The target is a bacterial thioesterase.

Target sequence: MAEYHLVQRVLFQHCDPAGIVFYPRYFEMINATVEQWFADELQYSFAKMHLTEKVGVPTAAIETNFKAPSFLEDRLDFKLQVESIGAKSVNLQLQVSCAAQLRLEAKITLVFVSLQQAVPKSILWPLDLREKFARYQSD

Starting nanobody, numbered sequentially along the chain: EVQLVESGGGLVQPGGSLTLSCAASGFTIDNFNLAWYRQAPGKKRELVAYIFVAGKPWYMKSVKGRFTISRDNAKNSVYLQMNSLRAEDTAVYYCAAHQLFPALVYWGQGTLVTVSS

The two are predicted to dock like this:
Amino acid sequence: MAEYHLVQRVLFQHCDPAGIVFYPRYFEMINATVEQWFADELQYSFAKMHLTEKVGVPTAAIETNFKAPSFLEDRLDFKLQVESIGAKSVNLQLQVSCAAQLRLEAKITLVFVSLQQAVPKSILWPLDLREKFARYQSD
Amino acid sequence: EVQLVESGGGLVQPGGSLTLSCAASGFTIDNFNLAWYRQAPGKKRELVAYIFVAGKPWYMKSVKGRFTISRDNAKNSVYLQMNSLRAEDTAVYYCAAHQLFPALVYWGQGTLVTVSS
Repeated sequence: MAEYHLVQRVLFQHCDPAGIVFYPRYFEMINATVEQWFADELQYSFAKMHLTEKVGVPTAAIETNFKAPSFLEDRLDFKLQVESIGAKSVNLQLQVSCAAQLRLEAKITLVFVSLQQAVPKSILWPLDLREKFARYQSD
Repeated sequence: EVQLVESGGGLVQPGGSLTLSCAASGFTIDNFNLAWYRQAPGKKRELVAYIFVAGKPWYMKSVKGRFTISRDNAKNSVYLQMNSLRAEDTAVYYCAAHQLFPALVYWGQGTLVTVSS
């Protein structure tokens, strides 16, 4: 069972004036982690999906629990795992830590959609992609 | 008009306790994460304790188990209960309010805590 890790440094742009991460910036960093996971580990970059295949993985839901503040210059470890795999969706679990101290937990639901037509339509995951998701399943 | 006013600082012996209070005026704390910072002479200001809007507390390692942050939105106040005080806790303690949107921080003027025998 694999875990995906992305280290992201907290920059000034992520912070309030006291150097504490302003919460919407976590969502940008979480999304970057998902995008990089697709590119690096699933060989299915967002560019390939959107520009070549006319498909996407929009976020249908995200739930977060804040555990501790993060600080300017922190090196945050974004750990991603697959919680469950639906026919047309996937539920991800994400934890953000710094020096092994938990900062935030998130649960994310992605839906696989065709963008071939004006109205996005949910579609089934290809079998090979489902197999790659399963490699990251927390159980 | 926007103010955070700390009180409860003073001189205390090692092993003693103090309660710091911070009263907000000119705004309500309901939509703020609240914090206590401290600054010892010649040192950088550091975050001591933080409490989220939903009430989840966080503490720096050296005070965890000894200090308790709490909020009372009805009294528009945030508190720091400090137990088992040590000489290293000597500092000026500042109350801060971190606004959730837009990203603003309001500061108090500080209250001195001296831990000395």

All structures and effects on binding described here are computed predictions rather than measurements.

## Trial 1: Positions 58 and 98

The nanobody receives isoleucine in place of Trp58 and arginine in place of His98. Trp58, in CDR2, rests against the target's loop residues Ala68, Pro69 and Phe71. His98, in CDR3, hydrogen-bonds to target Asp16 and touches Ile20.

The variant ranks worse than the start, which remains the current lead. No reliable binding pose emerges, and either swap could be responsible.

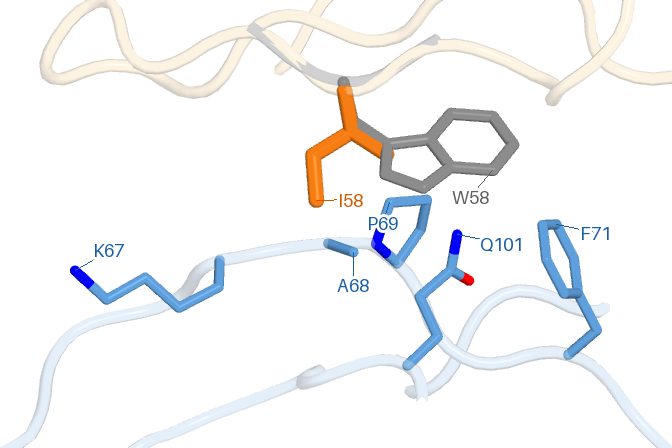
Isoleucine (orange) in place of Trp58 (gray) is overlaid on the earlier pose, near target Ala68, Pro69 and Phe71 (blue). Each close-up shows one of several predicted models, with close polar atoms joined by dashes; some don't hold up in repeat predictions, and the text doesn't count them.

## Trial 2: Positions 52 and 103

Leucine goes in place of Phe52, a CDR2 residue lying against the target's strand residue Phe66 and neighbouring Lys67 and Ala68. Tryptophan goes in place of Ala103, which meets target Asp16 and Phe22 from CDR3.

This pair ranks worse, and its placement is uncertain. Leucine may cover too little surface, or tryptophan may crowd a space that fits a methyl group.

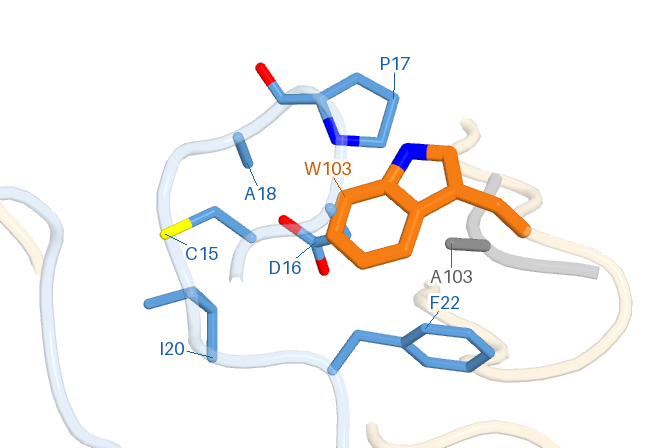
Tryptophan in place of Ala103 is overlaid on the earlier pose, near target Asp16 and Phe22.

## Trial 3: Positions 52 and 58

Valine in place of Phe52 and leucine in place of Trp58 change the rings covering target Phe66 through Pro69 and Phe71.

The design ranks worse, with no dependable pose. Branched side chains may substitute poorly for broad aromatic faces, although the two effects cannot be separated.

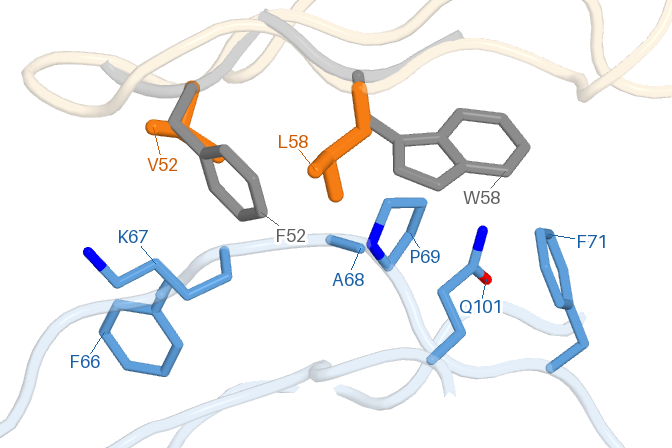
Val52 and Leu58 are overlaid on the earlier pose, near target Phe66, Pro69 and Phe71.

## Trial 4: Positions 50, 58 and 98

Phenylalanine in place of Tyr50 removes a hydroxyl from the CDR2 ring touching target Ile20 and Pro69. Lysine in place of Trp58 and glutamate in place of His98 alter the partners of target Phe71 and Asp16, respectively.

Together they rank worse, leaving the complex poorly defined. Lysine's charge may suit the nonpolar surface badly, and glutamate could repel target Asp16.

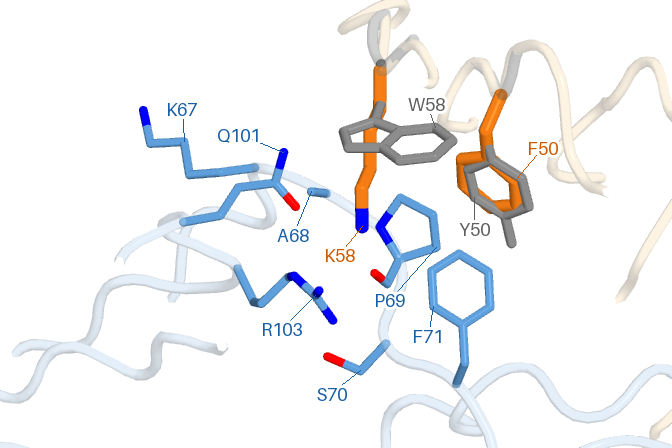
Phe50 and Lys58 are overlaid on the earlier pose, near target Pro69 and Phe71.

## Trial 5: Positions 58 and 103

This trial puts valine in place of Trp58, which covers target Pro69, and arginine in place of Ala103, which touches target Asp16 and Phe22.

It ranks worse than the current lead. Arginine could in principle pair with the aspartate, but no trustworthy pose supports such a salt bridge.

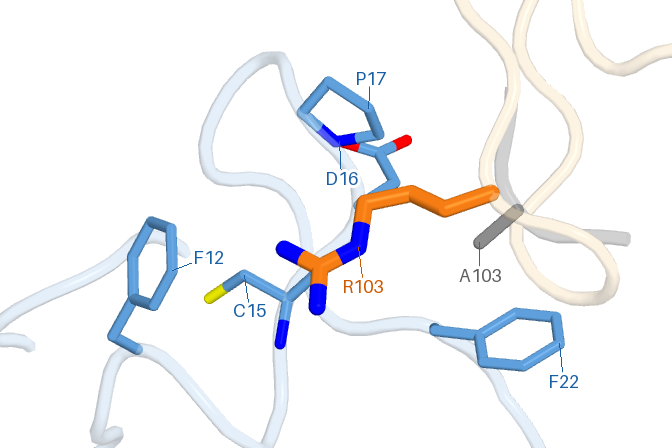
Arginine in place of Ala103 is overlaid on the earlier pose, near target Asp16 and Phe22.

## Trial 6: Positions 98 and 103

Tyrosine in place of His98 and proline in place of Ala103 both alter CDR3 residues that contact target Asp16.

The combination ranks worse and cannot be placed with confidence. Losing histidine's hydrogen bond is a possible cause, though this trial isolates neither swap.

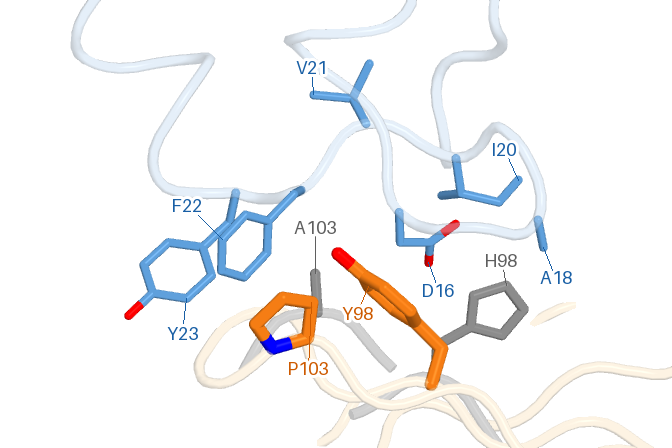
Tyr98 and Pro103 are overlaid on the earlier pose, near target Asp16, Ile20 and Phe22.

## Trial 7: Positions 52, 101 and 105

Leucine stands in place of Phe52, the partner of target Phe66. CDR3 takes valine in place of Phe101, which leans on target Phe22, and leucine in place of Val105, which touches target Asp16, Pro17 and Ala18.

The result ranks worse, and its contacts are unresolved. All the swaps remain nonpolar, suggesting that shape matters as well as hydrophobicity.

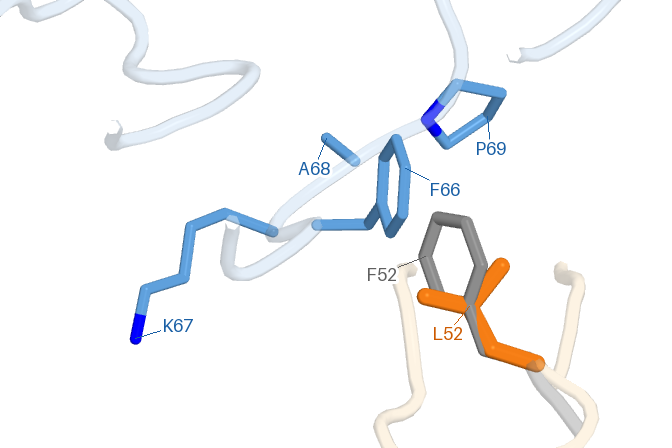
Leucine in place of Phe52 is overlaid on the earlier pose, near target Phe66, Lys67 and Ala68.

## Trial 8: Positions 50, 56 and 58

CDR2 receives tryptophan in place of Tyr50, glutamine in place of Lys56 and threonine in place of Trp58. The original rings share target Pro69, while the lysine lies against target Lys67.

This variant ranks worse, without a convincing pose. A larger ring at position 50 apparently fails to offset the other changes, and may itself fit badly.

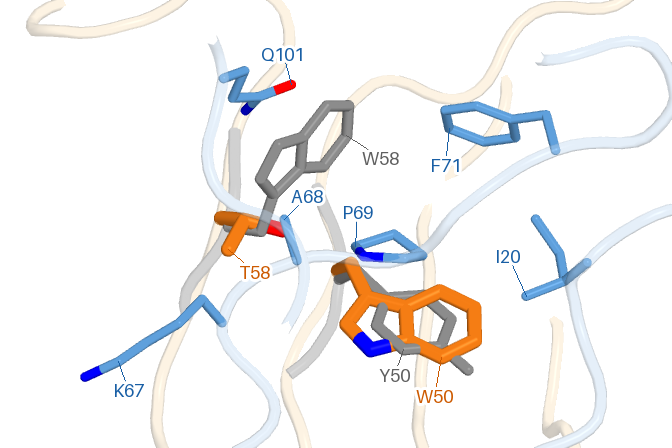
The nanobody's Trp50 and Thr58 are shown with target Ile20, Pro69 and Phe71.

## Trial 9: Position 58

The only swap is leucine in place of Trp58, whose indole spans target Ala68, Pro69 and Phe71.

Leucine ranks worse, and the pose is again uncertain. Here the loss traces to one position. Aromatic faces stack well on proline rings, an interaction that leucine probably cannot reproduce.

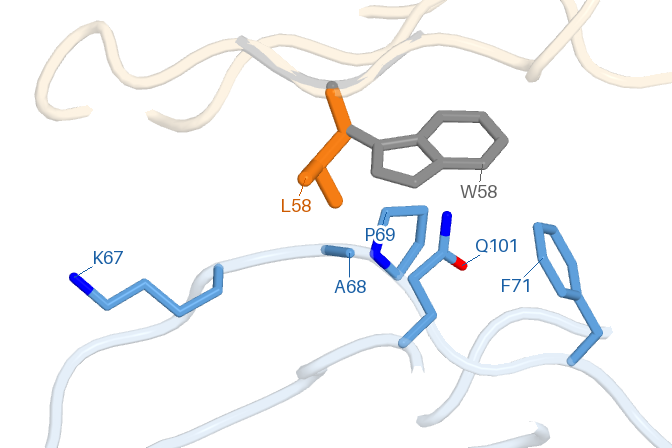
Leucine in place of Trp58 is overlaid on the earlier pose, near target Pro69 and Phe71.

## Trial 10: Positions 58, 103 and 105

Glutamate in place of Trp58 removes the indole from target Pro69. Tyrosine in place of Ala103 and methionine in place of Val105 enlarge side chains touching target Asp16.

Against the current lead, this ranks worse. With no reliable structure, both the missing indole and crowding in CDR3 remain plausible causes.

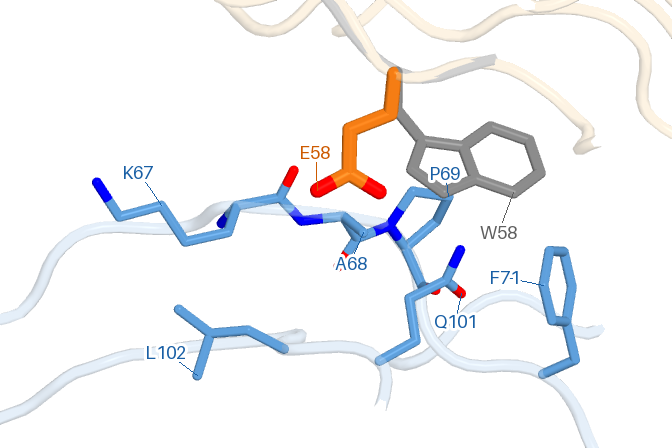
Glutamate in place of Trp58 is overlaid on the earlier pose, near target Pro69 and Phe71.

## Trial 11: Positions 52, 56 and 100

Arginine in place of Phe52 and leucine in place of Lys56 change the neighbours of target Lys67. Tyrosine goes in place of Leu100, the CDR3 residue touching Tyr23 on a target helix.

The set ranks worse and yields no clear pose. Exchanging a packed ring for a charge may be costly, but the other swaps could contribute.

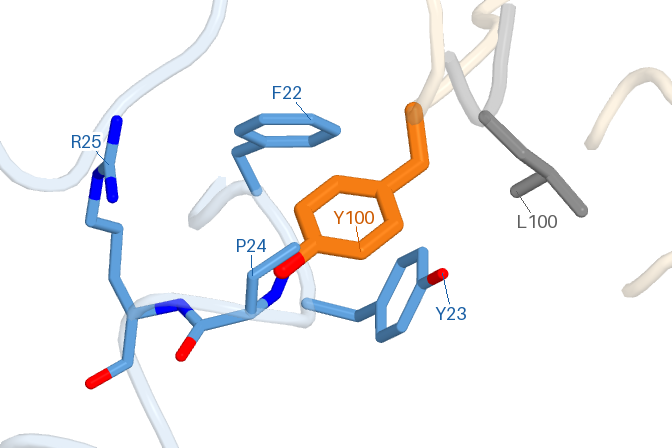
Tyrosine in place of Leu100 is overlaid on the earlier pose, near target Phe22 and Tyr23.

## Trial 12: Position 103

Proline in place of Ala103, beside target Asp16 and Phe22, is now tried alone.

It ranks better and becomes the current lead. Pro103 keeps the same partners, and its compact ring may stiffen CDR3 in a suitable shape. The setback in trial 6 therefore points to tyrosine in place of His98.

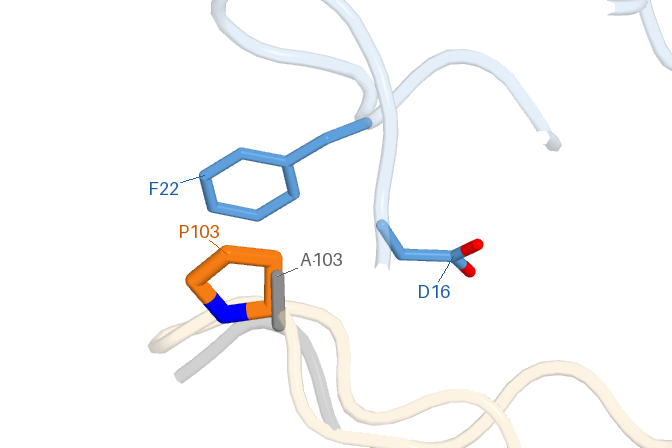
Proline in place of Ala103 is shown with target Asp16 and Phe22.

## Trial 13: Positions 99 and 102

CDR3 takes aspartate in place of Gln99, which has no consistent target contact, and glutamate in place of Pro102, which grazes target Phe22.

The pair ranks better and joins Pro103 in the current lead. Both acids only brush target Phe22, while the nanobody's Phe101 loses its packing there and Val105 leaves target Pro17. These contacts do not explain the gain.

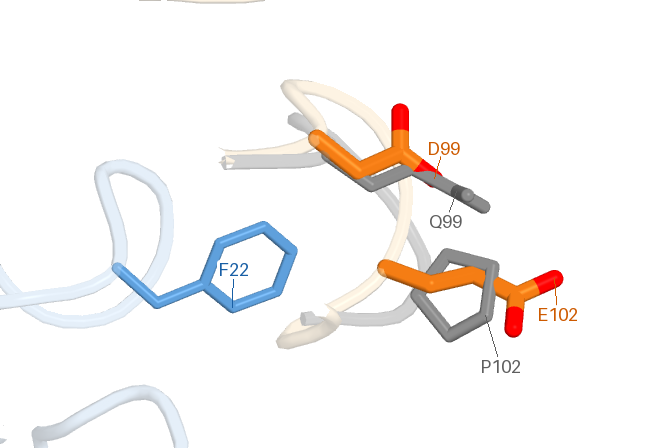
The nanobody's Asp99 and Glu102 are shown with target Phe22.

## Trial 14: Positions 58 and 98

Asparagine goes in place of Trp58, which covers target Ala68, Pro69 and Phe71, and phenylalanine in place of His98, the hydrogen-bond partner of target Asp16.

This design ranks far worse, so the current lead stands. No credible pose emerges. Asparagine lacks an aromatic face and phenylalanine's ring cannot supply the hydrogen bond, so both swaps may hurt.

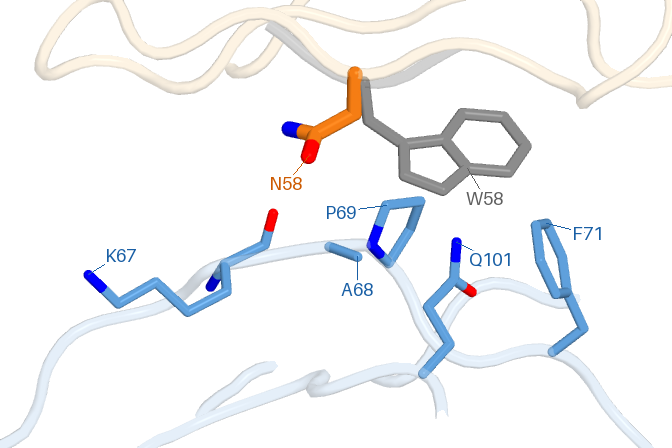
Asparagine in place of Trp58 is overlaid on the earlier pose, near target Pro69 and Phe71.

## Trial 15: Positions 54, 56 and 101

CDR2 takes aspartate in place of Ala54, which has no regular target partner, and asparagine in place of Lys56, which touches target Lys67. Methionine goes in place of Phe101, now only skimming target Phe22.

The variant ranks better, and all three swaps are kept. Asn56 hydrogen-bonds to the backbone of target Phe66, while Asp54 makes no lasting contact and Met101 grazes target Phe22. The new bond and the removal of a positive charge beside target Lys67 may explain the gain, though no variant isolates this swap.

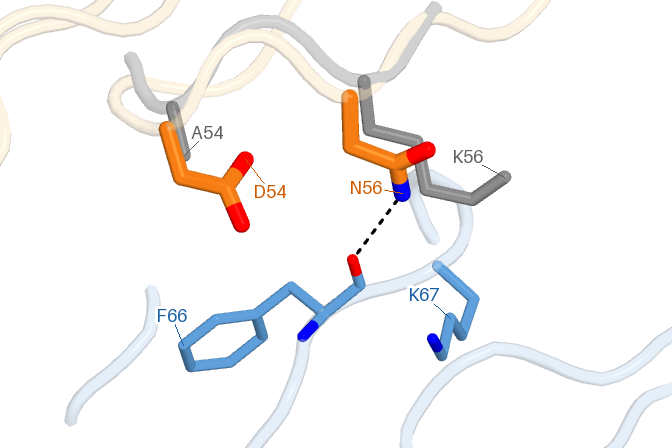
The nanobody's Asp54 and Asn56 are shown with target Phe66 and Lys67.

## The resulting design

The best design comes from trial 15 and carries Asp54, Asn56, Asp99, Met101, Glu102 and Pro103. It ranks far better than the start, and its interface is predicted with moderate confidence.

Final sequence: EVQLVESGGGLVQPGGSLTLSCAASGFTIDNFNLAWYRQAPGKKRELVAYIFVDGNPWYMKSVKGRFTISRDNAKNSVYLQMNSLRAEDTAVYYCAAHDLMEPLVYWGQGTLVTVSS

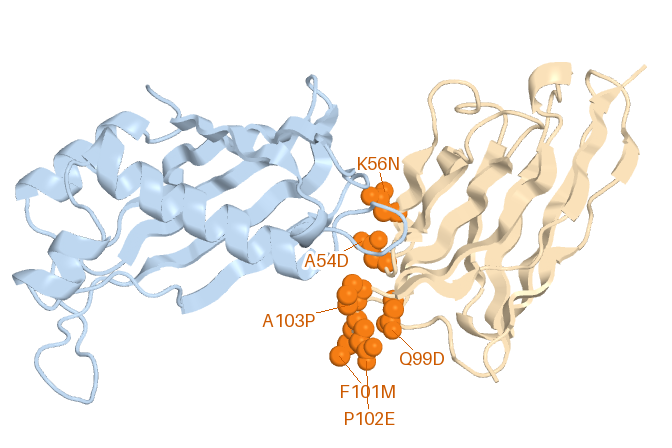
The final complex shows the target in pale blue and the nanobody in pale orange, with changed side chains as orange spheres.

## What the target favors

The predictions favor an aromatic CDR2, with Trp58 on target Ala68 and Pro69, Tyr50 on target Ile20 and Pro69, and Phe52 along target Phe66 to Ala68. The evidence is firmest for Trp58. A short, neutral amide at position 56 appears to suit the nearby target backbone.

In CDR3, they favor His98 hydrogen-bonding to target Asp16 and a compact proline at 103 against target Asp16 and Phe22. Nonpolar side chains complete the modelled interface: Leu100 and Val105 meet target Tyr23 and Asp16, and framework Leu47 and Trp107 meet target Phe71 and Ala18. Acids are accommodated at the peripheral positions 54, 99 and 102.

The predictions argue against replacing Trp58 or His98. Less certainly, since these swaps occur only in combination, they also disfavor losing the ring at 52 or placing a bulky side chain at 103.